A glutamate on one strand of the target, a bacterial polyketide cyclase/dehydrase, met all three binding loops of the starting nanobody. It belonged to an acidic site that extended to a neighboring helix. All structures and binding outcomes here were computed, not measured.

Target: MTTSWSRSYCQEITASPEKVWAVLADVSTWKEWNAGVEAIEIEGAFASGVWFSMVLPDNEVFRSQLIDVSVPLHFVDATWIGETVVRVTHSIEPLPMDRCRVTFTANAEGPEAQDIGDGASADFPEVLVSLAMYVEKR

Starting nanobody: EVQLVESGGGLVQPGGSLRLSCAASDYISRFYAMGWYRQAPGKGREFVAAINRFGSANYADSVKGRFTISRDNSKNTVYLQMNSLRAEDTAVYYCAARGFFGTRNKYWGQGTQVTVSS

A model of the two together, with the target as the first chain:
Amino acid sequence: MTTSWSRSYCQEITASPEKVWAVLADVSTWKEWNAGVEAIEIEGAFASGVWFSMVLPDNEVFRSQLIDVSVPLHFVDATWIGETVVRVTHSIEPLPMDRCRVTFTANAEGPEAQDIGDGASADFPEVLVSLAMYVEKR
Amino acid sequence: EVQLVESGGGLVQPGGSLRLSCAASDYISRFYAMGWYRQAPGKGREFVAAINRFGSANYADSVKGRFTISRDNSKNTVYLQMNSLRAEDTAVYYCAARGFFGTRNKYWGQGTQVTVSS
Repeated sequence: MTTSWSRSYCQEITASPEKVWAVLADVSTWKEWNAGVEAIEIEGAFASGVWFSMVLPDNEVFRSQLIDVSVPLHFVDATWIGETVVRVTHSIEPLPMDRCRVTFTANAEGPEAQDIGDGASADFPEVLVSLAMYVEKR
Repeated sequence: EVQLVESGGGLVQPGGSLRLSCAASDYISRFYAMGWYRQAPGKGREFVAAINRFGSANYADSVKGRFTISRDNSKNTVYLQMNSLRAEDTAVYYCAARGFFGTRNKYWGQGTQVTVSS
């Protein structure tokens, strides 16, 4: 039985779920609100099974796969670090008065799941605040 | 709380060499990557070199072939060997560390001055 490690962070955004989805599903916006993304390229439509690559400010490249895309409610990507997989669920919960709550949940399974998951999710609070600012100013 | 302390900066003539050290107050193997950034007066901070926990290194194009990053986990220290120094390498050099997918550096040192002048 592999260790199941999980951590969630959320942010309320004064924008409709559809407006937030439009930003999340357009990977070309990610470098504008996620300081850790130097460049990003998706290998097709924003859909289940499609891969994307992120270049970090230190030139390291990660490849991730979209494994579940449910417009405009959530999407899940998966990244393999050796034999450990990190899945990040990006959920949008509608709230009254054209607001929503966005939650990023990291799940790590496999060797070193806790250390890998901690590292993968450590900046989520700051990323979520930046996403909110980006969406709300558009 | 993690502290990063740089050392090894100084004044050197063009073509000279310096070796920077970054000592961490915690074991460096907990970080996915550590690296060096530099900032000249009036300019933005720019990436220089980074090394991940597997020993794989990345360099800015401007320093490839001249700079070498390395790490010694037993001493909790990351090094930057700078050879063939040029005037444009003059800057404050900062050490930084990040986690795995942590896409921004969480910890920064205070910096060490490198001055290349004839």

Residues are numbered sequentially along each chain, not by an antibody scheme.

## Round 1: position 58

Changing the binder's Asn58 to Asp scored below the starting design. This CDR2 residue had rested against target Asn59, and the variant had no reliable pose. The added negative charge was probably unwelcome near target Asp58 and Glu60.

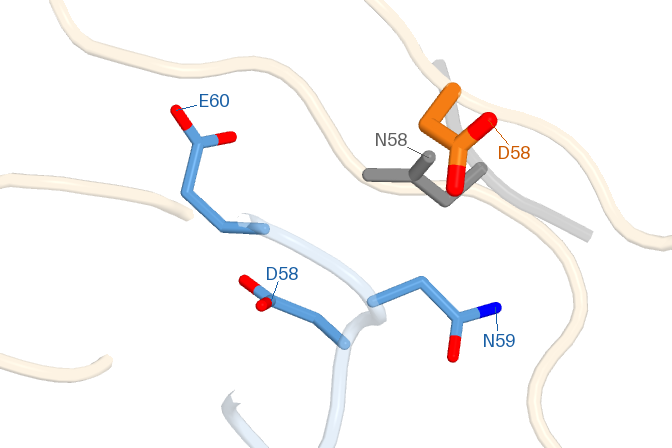
Asn58 to Asp near target Asp58, Asn59 and Glu60, with the old side chain gray, the new one orange and the target's residues blue. Dashes in these pictures mark polar contacts in a single prediction; the description keeps to bonds found in a majority of the models.

## Round 2: position 98

Arg98 to Val, in CDR3, was computed to be unfavorable. The arginine had lain against target Leu56 and formed salt bridges with Asp58 and Glu60. Valine offered neither that reach nor that charge, which may explain why no convincing pose emerged.

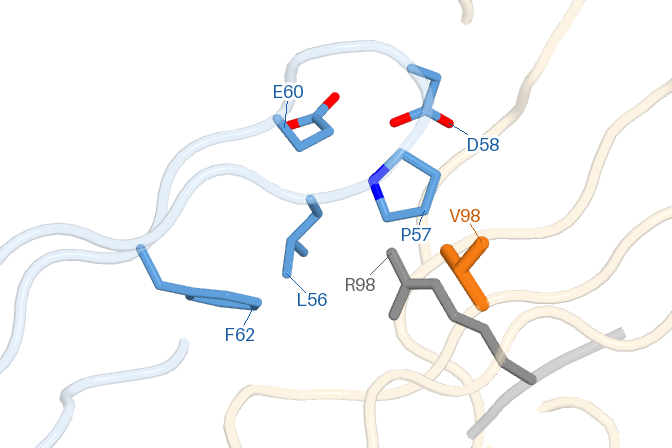
Arg98 to Val beside target Leu56, Asp58 and Glu60.

## Round 3: position 33

With Ala33 changed to Ile in CDR1, the nanobody was expected to be a weaker binder. Alanine had only grazed target Asp58, and the variant could not be placed with confidence. A branched, greasy side chain may have crowded that carboxylate.

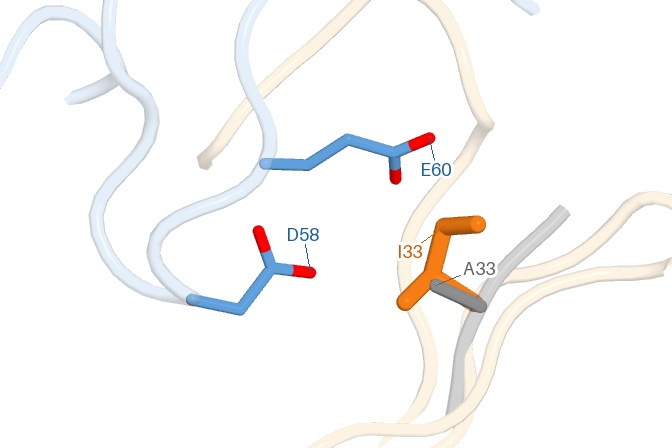
Ala33 to Ile, overlaid on the earlier pose, near target Asp58 and Glu60.

## Round 4: positions 99 and 106

Gly99 to Asp and Lys106 to Asp, both in CDR3, together scored below the starting design. Gly99 had brushed target Gly119, while Lys106 had hydrogen-bonded to the Ala122 backbone and paired with Glu126. No dependable pose remained. Repulsion from the acidic helix was plausible, though neither change was tested alone.

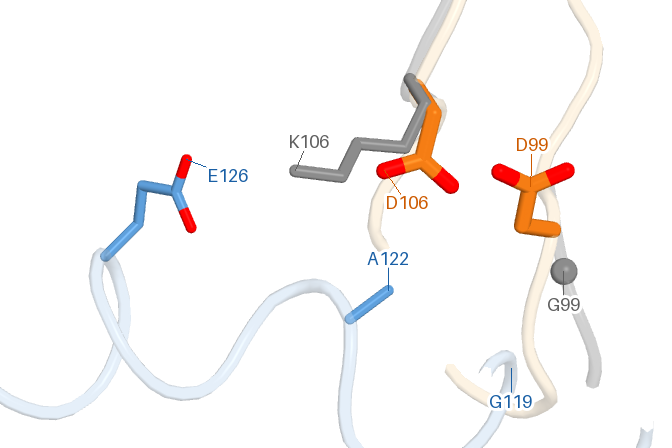
Gly99 to Asp and Lys106 to Asp, overlaid on the earlier pose, with target Gly119, Ala122 and Glu126.

## Round 5: position 103

Thr103 to Tyr, in CDR3, scored about level with the starting design and was not kept. Threonine had hydrogen-bonded to target Asp123. Tyrosine bonded to that residue's backbone and to Glu126, and lay against both and Val127. Binder Lys106 lost its bond to target Ala122, so gains and losses may have canceled.

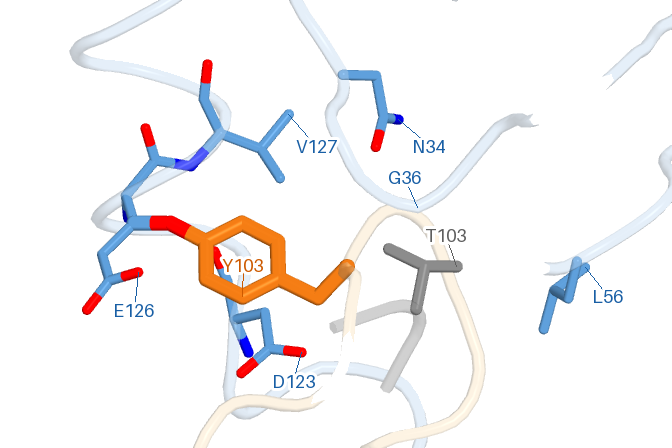
Thr103 to Tyr beside target Asp123, Glu126 and Val127.

## Round 6: position 102

Gly102 to His, also in CDR3, was computed to be roughly neutral and was set aside. Glycine had skimmed target Asp123, whereas histidine settled against Met54. Binder Lys106 again lost its backbone hydrogen bond, and the new packing brought no net benefit.

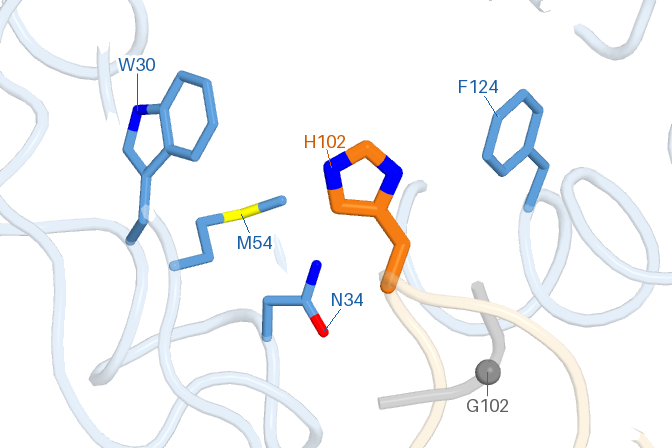
Gly102 to His near target Trp30 and Met54, with the old binder overlaid on the new pose.

## Round 7: position 32

Tyr32 to Gln, in CDR1, scored above the starting design and became the current lead. Glutamine preserved the hydrogen bond to target Glu60 and the contact with Phe62, but dropped the ring's packing on Glu60. The bond from binder Lys106 to target Ala122 disappeared here too. These contacts did not explain the gain.

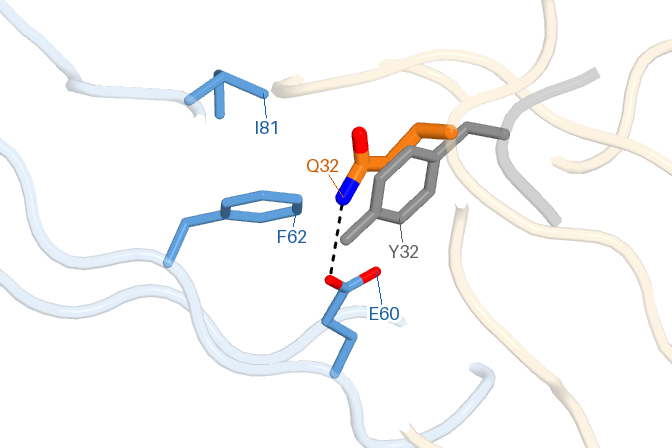
Tyr32 to Gln beside target Glu60 and Phe62.

## Round 8: positions 98 and 103

Arg98 to Met, combined with Thr103 to Phe, was computed to be strongly unfavorable. Arginine had bridged target Asp58 and Glu60, and threonine had touched Asp123; the variant had no trustworthy pose. Since valine at 98 had also hurt and tyrosine at 103 had been tolerated, the lost charge was the likelier cause.

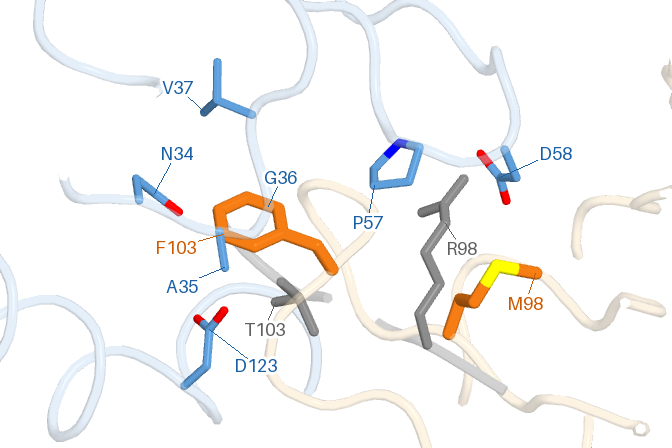
Arg98 to Met and Thr103 to Phe, overlaid on the earlier pose, with target Asp58 and Asp123.

## Round 9: positions 33 and 104

Ala33 to Leu with Arg104 to Ser scored far below the current lead. Alanine had sat lightly by target Asp58 and Glu60. Arg104, in CDR3, had contacted Ala35, bonded to Asp123 through its backbone and paired with Glu126. Added bulk, the missing salt bridge or both could have left the pose unresolved.

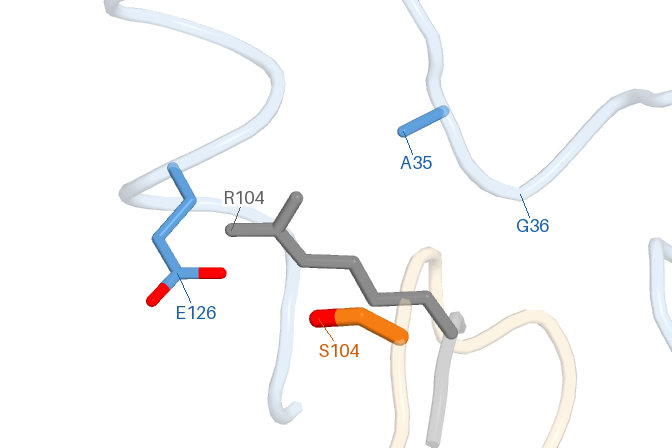
Arg104 to Ser near target Ala35, Gly36 and Glu126.

## Round 10: position 101

Phe101 to Gly, in CDR3, was expected to give a stronger binder and was carried forward. In the current lead the ring had leaned on target Met54. Glycine instead lay lightly against Phe62, Ile81, Ile116, Gly119 and Ala120, and the pose shifted.

Binder Phe47, Phe100 and Thr103 gained contacts with target Asn59, Asp115 and Gly36, respectively. Binder Gln32 let go of target Glu60 and Phe62, and binder Arg30 lost a salt bridge to target Asp118. Removing the ring may have let the loop seat better.

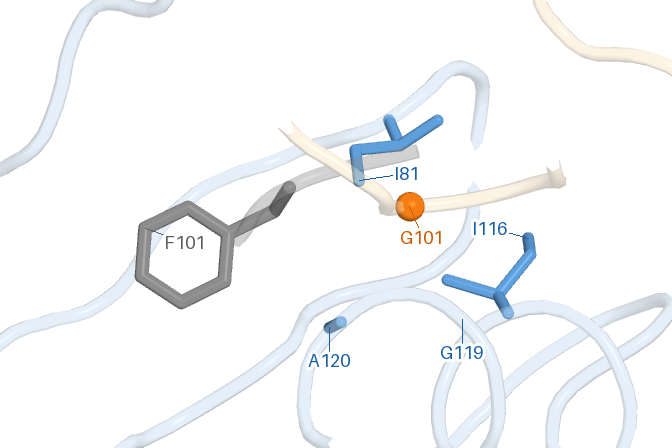
Phe101 to Gly near target Ile81, Ile116, Gly119 and Ala120, with the old binder overlaid on the new pose.

## Round 11: positions 52 and 102

Asn52 to Asp together with Gly102 to Arg scored far below the current lead. In CDR2, aspartate put a like charge beside target Glu60, which asparagine had grazed. Arginine reached beyond glycine's light contacts to target Trp30, Met54 and Phe62, pairing with Asp77 and bonding to His90. Binder Thr103 lost target Gly36, Leu56 and Phe62. Repulsion or a disturbed loop may have outweighed the additions.

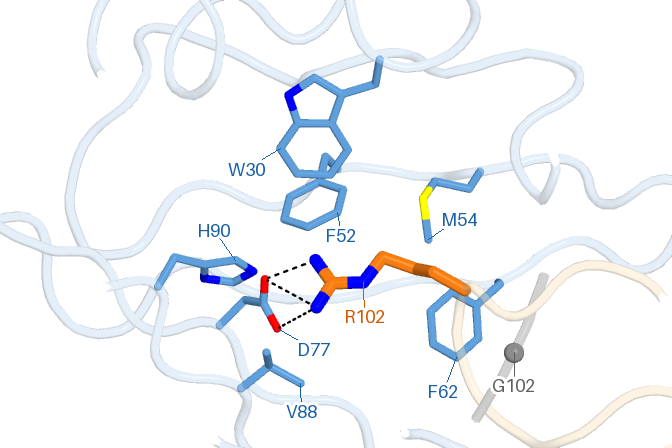
Gly102 to Arg among target Trp30, Met54, Phe62, Asp77 and His90, with the old binder overlaid on the new pose.

## Round 12: position 99

Gly99 to Arg was computed to be favorable and joined the current lead. Glycine had made no consistent contact, while arginine rested on target Gly119. Its charge probably suited nearby Asp118, although no salt bridge appeared at this stage.

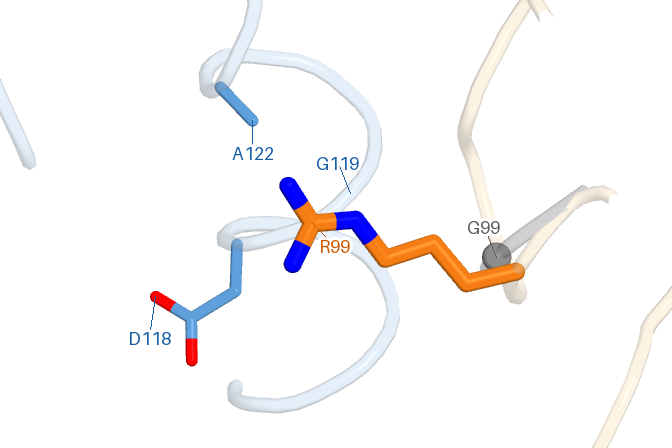
Gly99 to Arg beside target Asp118, Gly119 and Ala122.

## Round 13: position 100

Phe100 to Tyr, in CDR3, scored above the current lead and replaced it. The ring kept target Glu112 and Ile116, traded Asp115 for Ile81 and added a hydrogen bond to Glu112, which lost its salt bridge to binder Arg53. Binder Gln32, Arg99 and Arg104 gained packing on target Phe62, Asp118 and Asp123, respectively. A hydroxyl-tipped ring seemed suited to this partly greasy, partly acidic patch.

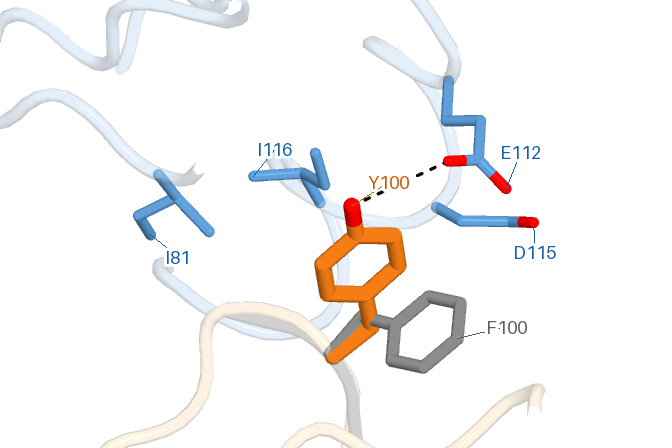
Phe100 to Tyr among target Ile81, Glu112, Asp115 and Ile116.

## Round 14: positions 54 and 102

Phe54 to Tyr plus Gly102 to Ala was expected to yield a stronger binder, and both were kept. In CDR2, tyrosine brushed target Ile81 and Gly82, where phenylalanine had made no lasting contact. Alanine firmed up glycine's faint touch on target Gly119, and binder Gln32 regained its bond to target Glu60. Neither change could be credited alone.

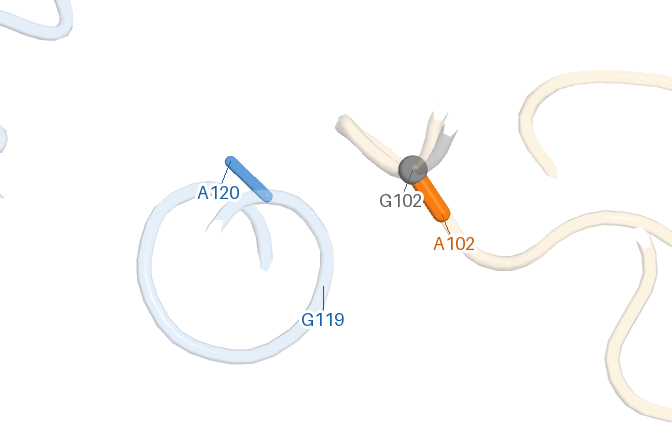
Gly102 to Ala beside target Gly119 and Ala120.

## Round 15: position 101

Gly101 to Arg was computed to be highly unfavorable. Where glycine had barely met the surface, arginine pressed on target Phe62, Thr79, Ile81 and Ala120 and bonded to Thr79. Binder Ala102 and Thr103 gained hydrogen bonds, but Phe47, Arg99 and Tyr100 lost packing. As with phenylalanine, bulk here probably hindered seating, and these mostly nonpolar neighbors offered the charge no partner.

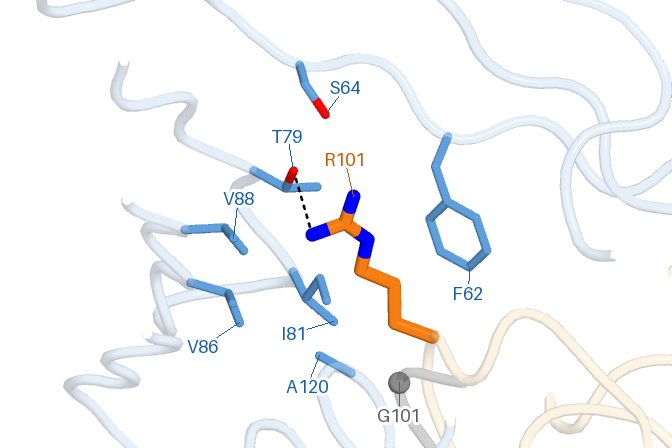
Gly101 to Arg among target Phe62, Thr79, Ile81 and Ala120.

## What the predictions favored

The best design came from round 14 and carried Gln32, Tyr54, Arg99, Tyr100, Gly101 and Ala102. It scored far above the start, with a confidently predicted interface.

Final nanobody: EVQLVESGGGLVQPGGSLRLSCAASDYISRFQAMGWYRQAPGKGREFVAAINRYGSANYADSVKGRFTISRDNSKNTVYLQMNSLRAEDTAVYYCAARRYGATRNKYWGQGTQVTVSS

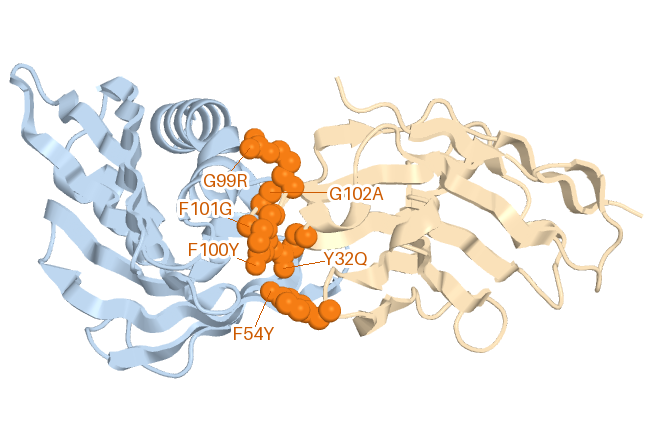
The final complex, with the target pale blue, the binder pale orange and side chains that differ from the start as orange spheres.

The predictions favored arginines facing the target's acids: binder Arg98 against Asp58 and Glu60, Arg99 against Asp118, and Arg104 against Asp123 and Glu126. Neutral amides at binder positions 32 and 52 hydrogen-bonded to target Glu60, while binder Phe47, Ala50 and Asn58 covered the target's Asp58 and Asn59 loop.

In CDR3, the preferred arrangement put Tyr100 against target Ile81, Glu112 and Ile116, followed by a small Gly101 and Ala102, with Thr103 on target Gly36, Leu56 and Phe62. The changes to avoid, on these predictions, were added acidic residues, loss of Arg98, and bulk at 33 or 101, though several were tested only in pairs. Extra contacts alone did not ensure stronger predicted binding.